Scientist: The target is a bacterial demethylmenaquinone methyltransferase, with this sequence: MDIVLVIPEDSIILDLGTGHGLVLIKFASKISSEGHVTGIDVWKNRDQSNNSFKSKQQLLQEKNLENRSDLKTADMIELPFENKKYDFVTASMAIHNIKPKQNRYKALDEATRVLKTEGLLIILDTGNHKKEYLSYLIALGYRIKYAKTYGIIGWWTGPWMSSYAIIAEKNYDMIEKGYLIIWFNKSFFPSKIRTF

The starting nanobody is: QVKLEESGGGSVQTGGSLRLTCAASGRTFSRYLMGWFRQAPGKEREFVSGIYRSGSPFGYADSVKGRFTISRDNAKNTVDLQMNSLKPEDTAIYYCAADRWFIVGKLGSTTSYWGQGTQVTVSS

Predicted starting complex, target first:
Amino acid sequence: MDIVLVIPEDSIILDLGTGHGLVLIKFASKISSEGHVTGIDVWKNRDQSNNSFKSKQQLLQEKNLENRSDLKTADMIELPFENKKYDFVTASMAIHNIKPKQNRYKALDEATRVLKTEGLLIILDTGNHKKEYLSYLIALGYRIKYAKTYGIIGWWTGPWMSSYAIIAEKNYDMIEKGYLIIWFNKSFFPSKIRTF
Amino acid sequence: QVKLEESGGGSVQTGGSLRLTCAASGRTFSRYLMGWFRQAPGKEREFVSGIYRSGSPFGYADSVKGRFTISRDNAKNTVDLQMNSLKPEDTAIYYCAADRWFIVGKLGSTTSYWGQGTQVTVSS
Repeated sequence: MDIVLVIPEDSIILDLGTGHGLVLIKFASKISSEGHVTGIDVWKNRDQSNNSFKSKQQLLQEKNLENRSDLKTADMIELPFENKKYDFVTASMAIHNIKPKQNRYKALDEATRVLKTEGLLIILDTGNHKKEYLSYLIALGYRIKYAKTYGIIGWWTGPWMSSYAIIAEKNYDMIEKGYLIIWFNKSFFPSKIRTF
Repeated sequence: QVKLEESGGGSVQTGGSLRLTCAASGRTFSRYLMGWFRQAPGKEREFVSGIYRSGSPFGYADSVKGRFTISRDNAKNTVDLQMNSLKPEDTAIYYCAADRWFIVGKLGSTTSYWGQGTQVTVSS
């Protein structure tokens, strides 16, 4: 039996590498007008014509979702959003193509930065990077809520096929503990000076 | 922090009804999704029903659809589960849970707040 994620109807959501907008549309259809879903992409696939961005905007209008969703052009390794803005950050088929490895880590760092404490990072992807991402997220202080490798079963918000899913919760103390770990590992001065 | 306490459990014959109440203490009750889970002897804890902060149900397990009704009262900080047409298969410890989101179907999270549970026994 697979699981289903249930989110509050007033959730604020960021979809990284939104592409065809399937995840964005699914979440926008599940939230109320008090919530919002932002989808971002750089729009550099084979249909990177002006039509790709505009067609996704038109689809949102046709489904009457534009009052609770929008699209932006942005690179996920440098997000144009403030810290702790989103309840949920999703990445469906988005991170596996980022090269080199350090840029994948930058994308995870940015996702973490814009995610609220106790918010969820949700990764649905293919390839061999599941253990890499789990190790990195655990080192950042995330609590792993769910991690499963799938054959041909894909879903969360729709009928996707995915190699694996990760759901990780940002610990409310994570950033402070992360700073403590970094300071202790690199220097004995700043950790002694900082009040906790 | 939220503290949850279930009441209303007991023994009833097949076809009977029970109403479970989950009372929450804490000034952030209205910020949580609320749910009922159950655990039968020798089985994993399973999702029964859940309810949004607004009071709209977000789901029922297939085994209880049409028989169980979830409701909440944010002013009283309570969540109720009305259980009708009870069957022996409904025998379990019923737990109230609170979280800012749920992963339903299978219990895999340790961050939800849980009550201590209340026993429901349905005799044939």

Colleague: Every structure here is computed, and every binding outcome is inferred from those models rather than measured.

Scientist: Numbering sequentially along each chain, what does Ser54Lys in the binder's CDR2 do?

Colleague: It ranks about the same, so the starting sequence remains the working design. Serine hydrogen-bonds to target Glu9, while the longer lysine forms a salt bridge with target Glu34 instead. Binder Arg27 also gains a salt bridge to target Glu118, yet these exchanges bring no net advantage.

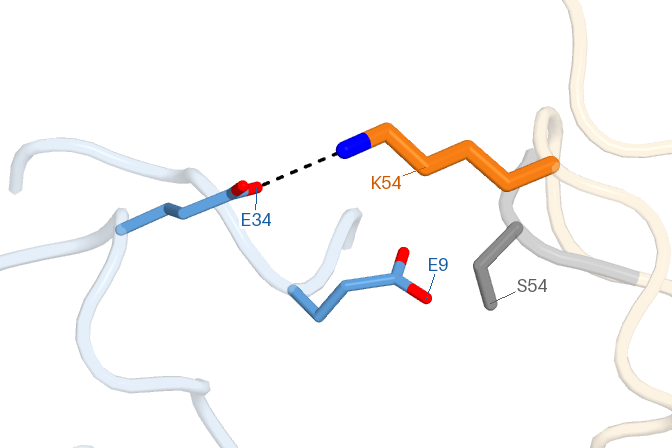
Ser54Lys, with the old side chain in gray, the new one in orange, and target Glu9 and Glu34 in blue. In every panel, a dashed line is a polar contact in that particular model; the text follows the consensus of the predictions, so the two can differ.

Scientist: What about Val104Ile, in CDR3?

Colleague: Predicted affinity increases, and Ile104 enters the working design. Both residues make a backbone hydrogen bond to Val4, in a target strand. Valine also nestles against Val4, whereas isoleucine loses that contact despite its extra carbon, so the contacts don't explain the gain.

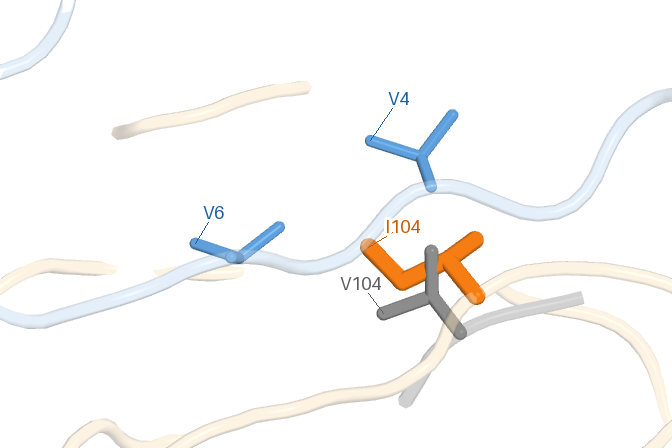
Val104Ile, shown with target Val4 and Val6.

Scientist: How does Tyr52His in CDR2 fare?

Colleague: It ranks better and is carried forward. Histidine lies against Glu9 in a target loop, just as tyrosine does. Its smaller, polar ring may sit more comfortably beside that acidic residue, though no new bond appears to confirm this.

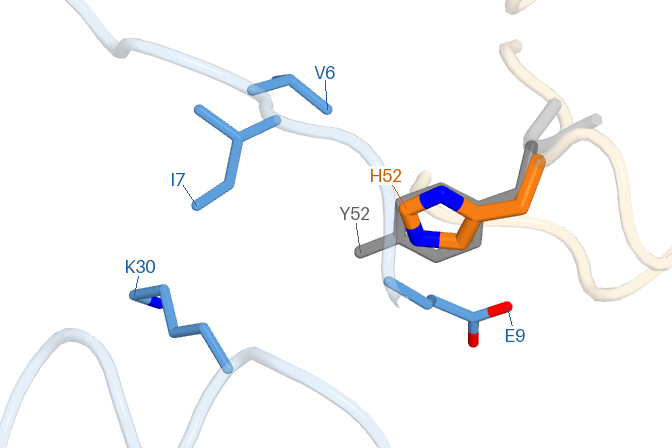
Tyr52His, shown with target Val6, Ile7, Glu9 and Lys30.

Scientist: And His52Leu at the same position?

Colleague: That is computed to be unfavorable, so histidine stays. Leucine still meets target Glu9, and binder Phe102 gains a contact with target Val6. The likely cost is putting a purely hydrocarbon side chain beside a carboxylate, where histidine offers polar nitrogens.

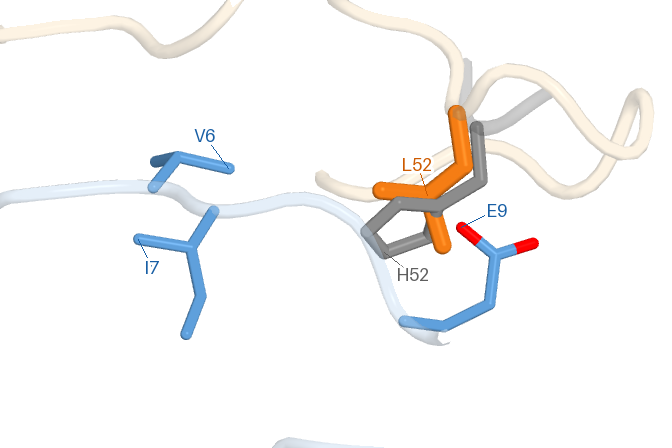
His52Leu, shown with target Val6, Ile7 and Glu9.

Scientist: What happens with Phe58Ser, also in CDR2?

Colleague: Predicted affinity decreases sharply, and Phe58 is retained. The phenyl ring rests against target Val6, which the small serine only grazes. This suggests that covering the hydrophobic valine is an important part of the interface.

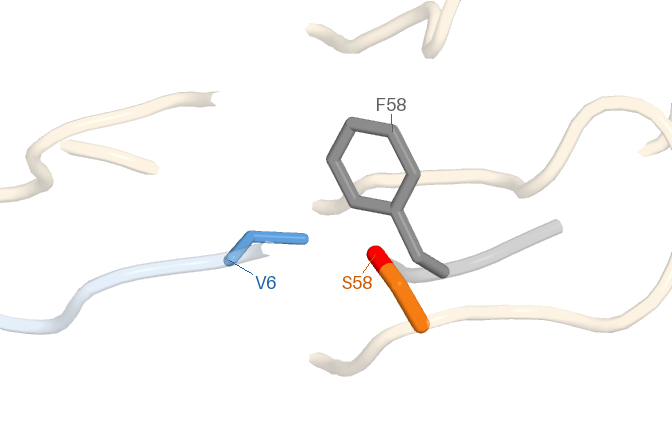
Phe58Ser, shown with target Val6.

Scientist: The next step is Arg53Trp, in the same loop. How does it rank?

Colleague: Worse, so the working design keeps arginine. Arg53 lies along target Pro8 and forms a salt bridge with target Asp10. Tryptophan loses both interactions and merely brushes target Asp10 and Glu34. Binder Arg31 picks up a bridge to Asp10, and binder Ile104 gains contact with target Val6, but these apparently cannot replace a side chain that supplies both a nonpolar stem and a charged tip.

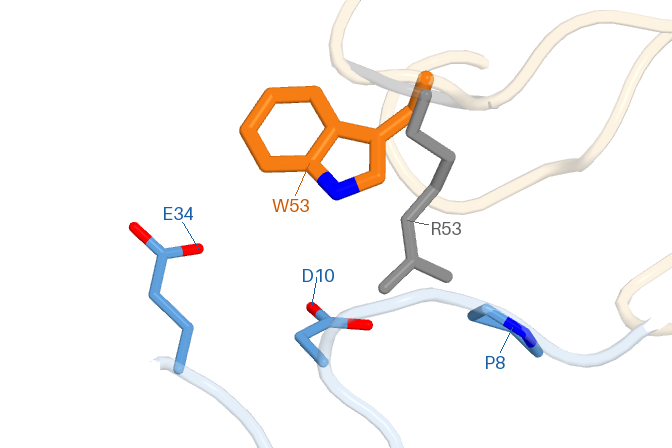
Arg53Trp, shown with target Pro8, Asp10 and Glu34.

Scientist: Over in CDR1, what does Leu33Thr do?

Colleague: It is computed to be strongly unfavorable and is dropped. Leucine fits against target Val6, Ile7 and Pro8, a nonpolar stretch where a strand runs into a loop. Threonine holds no lasting contact with the target, probably because it is too short and too polar for that patch.

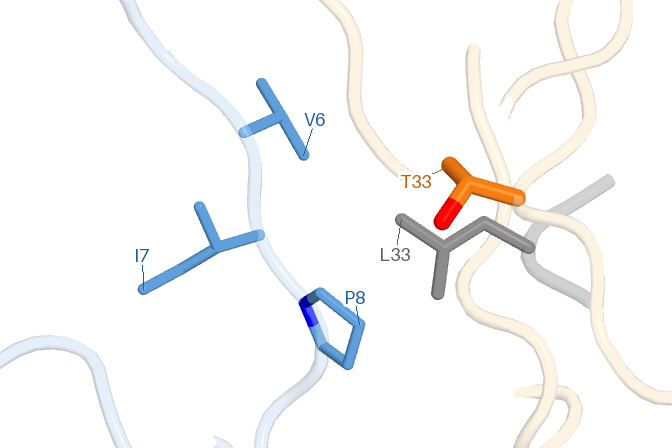
Leu33Thr, shown with target Val6, Ile7 and Pro8.

Scientist: And Leu33Phe?

Colleague: It ranks far worse, so leucine stays. With phenylalanine, the prediction settles on no reliable binding arrangement, leaving nothing trustworthy to compare with leucine's contacts. The rigid ring may be too bulky. Together with the threonine result, this suggests that size and shape matter here as well as hydrophobicity.

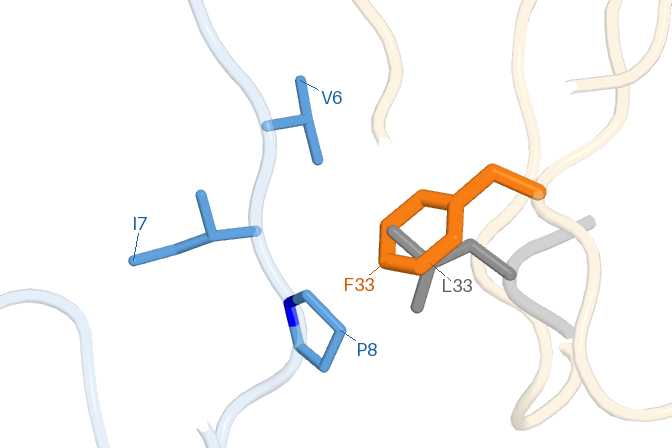
Leu33Phe, shown with target Val6, Ile7 and Pro8.

Scientist: Back in CDR2, what comes of Ser54Trp?

Colleague: Predicted affinity decreases, and Ser54 remains. The hydrogen bond to target Glu9 gives way to glancing contacts with target Glu9, Asp10 and Glu34. Lysine gives up that bond without a penalty, so the trouble may be that a large, mostly nonpolar ring offers these acidic neighbors little in return.

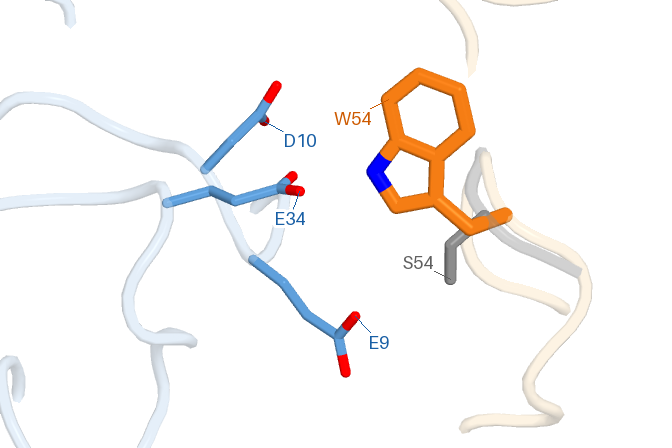
Ser54Trp, shown with target Glu9, Asp10 and Glu34.

Scientist: How about Trp101Tyr, in CDR3?

Colleague: This substitution is computed to be favorable and joins the working design. Tryptophan leans on target Phe88, Leu120 and Glu169. Tyrosine gives up Phe88, keeps Leu120 and makes a hydrogen bond to Glu169. A ring tipped with a hydroxyl seems to suit this mix of nonpolar and acidic strand residues better than a broader aromatic surface does.

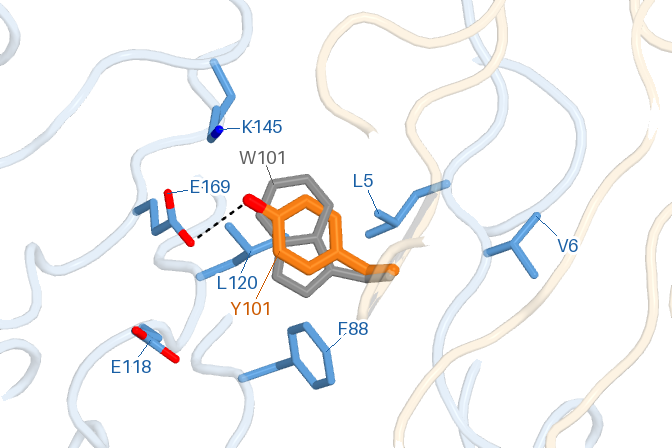
Trp101Tyr, shown with target residues including Phe88, Leu120, Lys145 and Glu169.

Scientist: What does Lys106Pro do, further along CDR3?

Colleague: Predicted affinity is essentially unchanged, and lysine stays. Lys106 only skims Asp2, near the target's amino terminus, while proline sits snugly against it. A nonpolar ring touching a charged loop residue may simply be worth little.

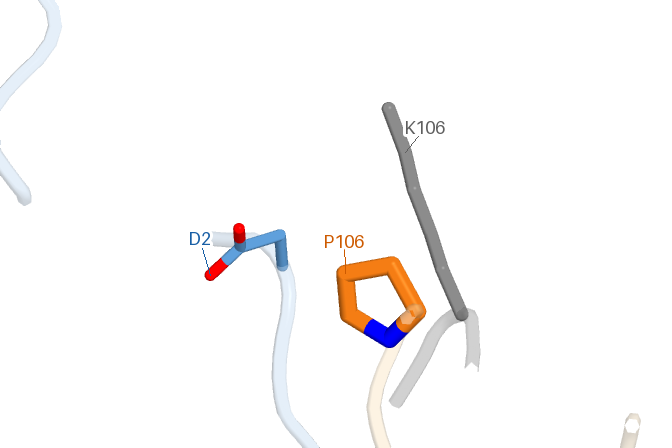
Lys106Pro, shown with target Asp2.

Scientist: And Ile103Phe, in the same binder loop?

Colleague: It ranks worse, so Ile103 is kept. Isoleucine contacts target Ile3 and Ile167, and phenylalanine keeps both while also reaching target Leu5 and Lys145. The wider contact doesn't explain the decline. One possibility is that the ring strains the fit of its binder neighbors, Phe102 and Ile104, whose backbones hydrogen-bond to the target strand.

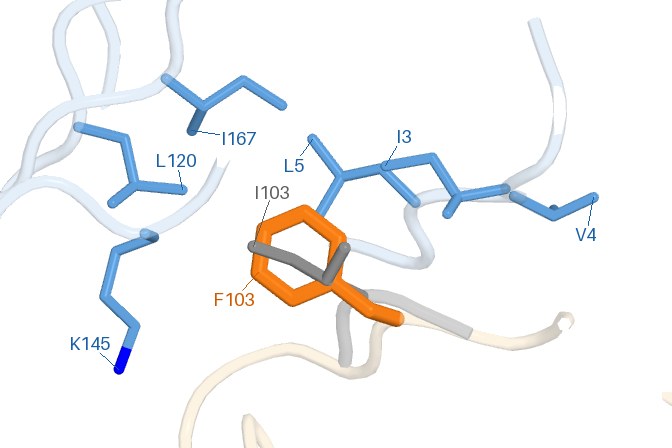
Ile103Phe, shown with target residues including Ile3, Leu5, Lys145 and Ile167.

Scientist: What is the result of Ser109Thr, also in CDR3?

Colleague: The step is computed to be neutral, and serine remains. Neither residue touches the target consistently. Binder Tyr101 gains a hydrogen bond to target Lys145, but that makes no appreciable difference to the ranking.

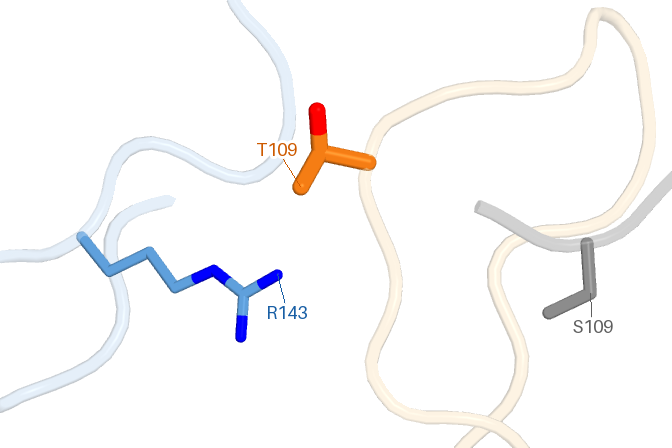
Ser109Thr, with the old binder laid onto the new pose and target Arg143 shown.

Scientist: How does Arg31Ser in CDR1 compare?

Colleague: It ranks about level with the working design, which keeps arginine. Neither side chain has a stable partner on the target, which probably explains why removing the charge matters so little.

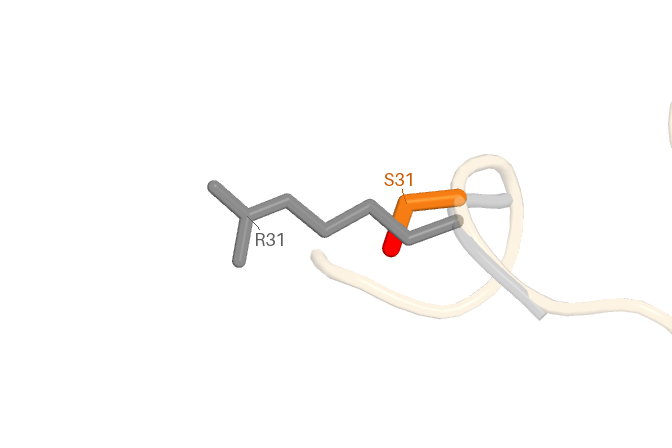
Arg31Ser, with no target residue close enough to be drawn.

Scientist: What about His52Trp, in CDR2?

Colleague: Predicted affinity decreases steeply, so histidine stays. Tryptophan lies against target Glu9, as histidine, tyrosine and leucine all do, so that contact alone cannot separate them. A reading that fits all four is that the site prefers a compact, polar residue: tyrosine is larger, leucine is nonpolar, and tryptophan is bulkiest of all.

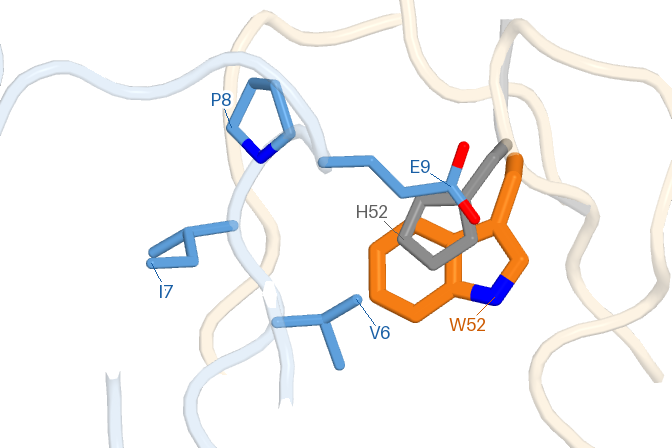
His52Trp, shown with target Val6, Ile7, Pro8 and Glu9.

Scientist: Which design comes out best overall?

Colleague: The one carrying Tyr52His, Trp101Tyr and Val104Ile. It ranks far better than the start, and its interface is predicted with confidence. Its sequence is: QVKLEESGGGSVQTGGSLRLTCAASGRTFSRYLMGWFRQAPGKEREFVSGIHRSGSPFGYADSVKGRFTISRDNAKNTVDLQMNSLKPEDTAIYYCAADRYFIIGKLGSTTSYWGQGTQVTVSS

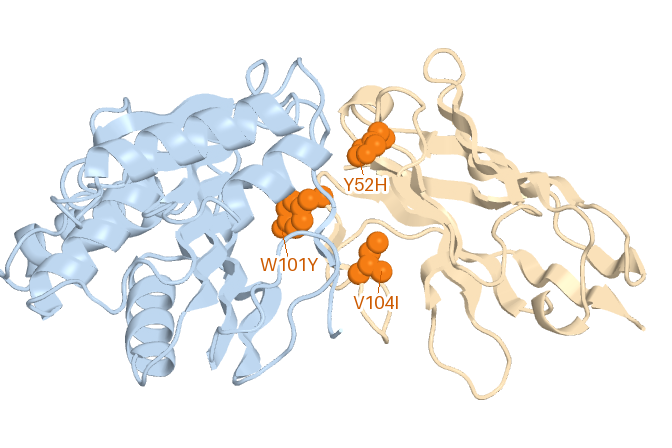
The whole final complex, with the target in pale blue, the binder in pale orange, and the side chains that differ from the start as orange spheres.

Scientist: So what does this target want from a binder?

Colleague: The predictions favor a CDR3 that pairs with a target strand, through backbone hydrogen bonds from binder Phe102 to target Val6 and from binder Ile104 to target Val4. Isoleucine is preferred over valine at 104, and over phenylalanine at 103, where it meets target Ile3 and Ile167. Hydrophobic cover looks especially important, with binder Phe58 on target Val6 and binder Leu33 spanning Val6 to Pro8.

Around that core, they favor polar partners for the target's acidic residues. On the binder, that means compact His52 and hydrogen-bonding Ser54 beside target Glu9, Arg53 bridging to target Asp10, and Tyr101 bonding to target Glu169 while touching Leu120. Binder Arg100 also forms a salt bridge with target Glu118, though no step tests its worth.

Binder positions 31, 106 and 109 tolerate the substitutions tried, and 54 accepts lysine. The predictions argue against small polar residues at 33 or 58, phenylalanine at 33 or 103, leucine at 52, and tryptophan anywhere from 52 to 54.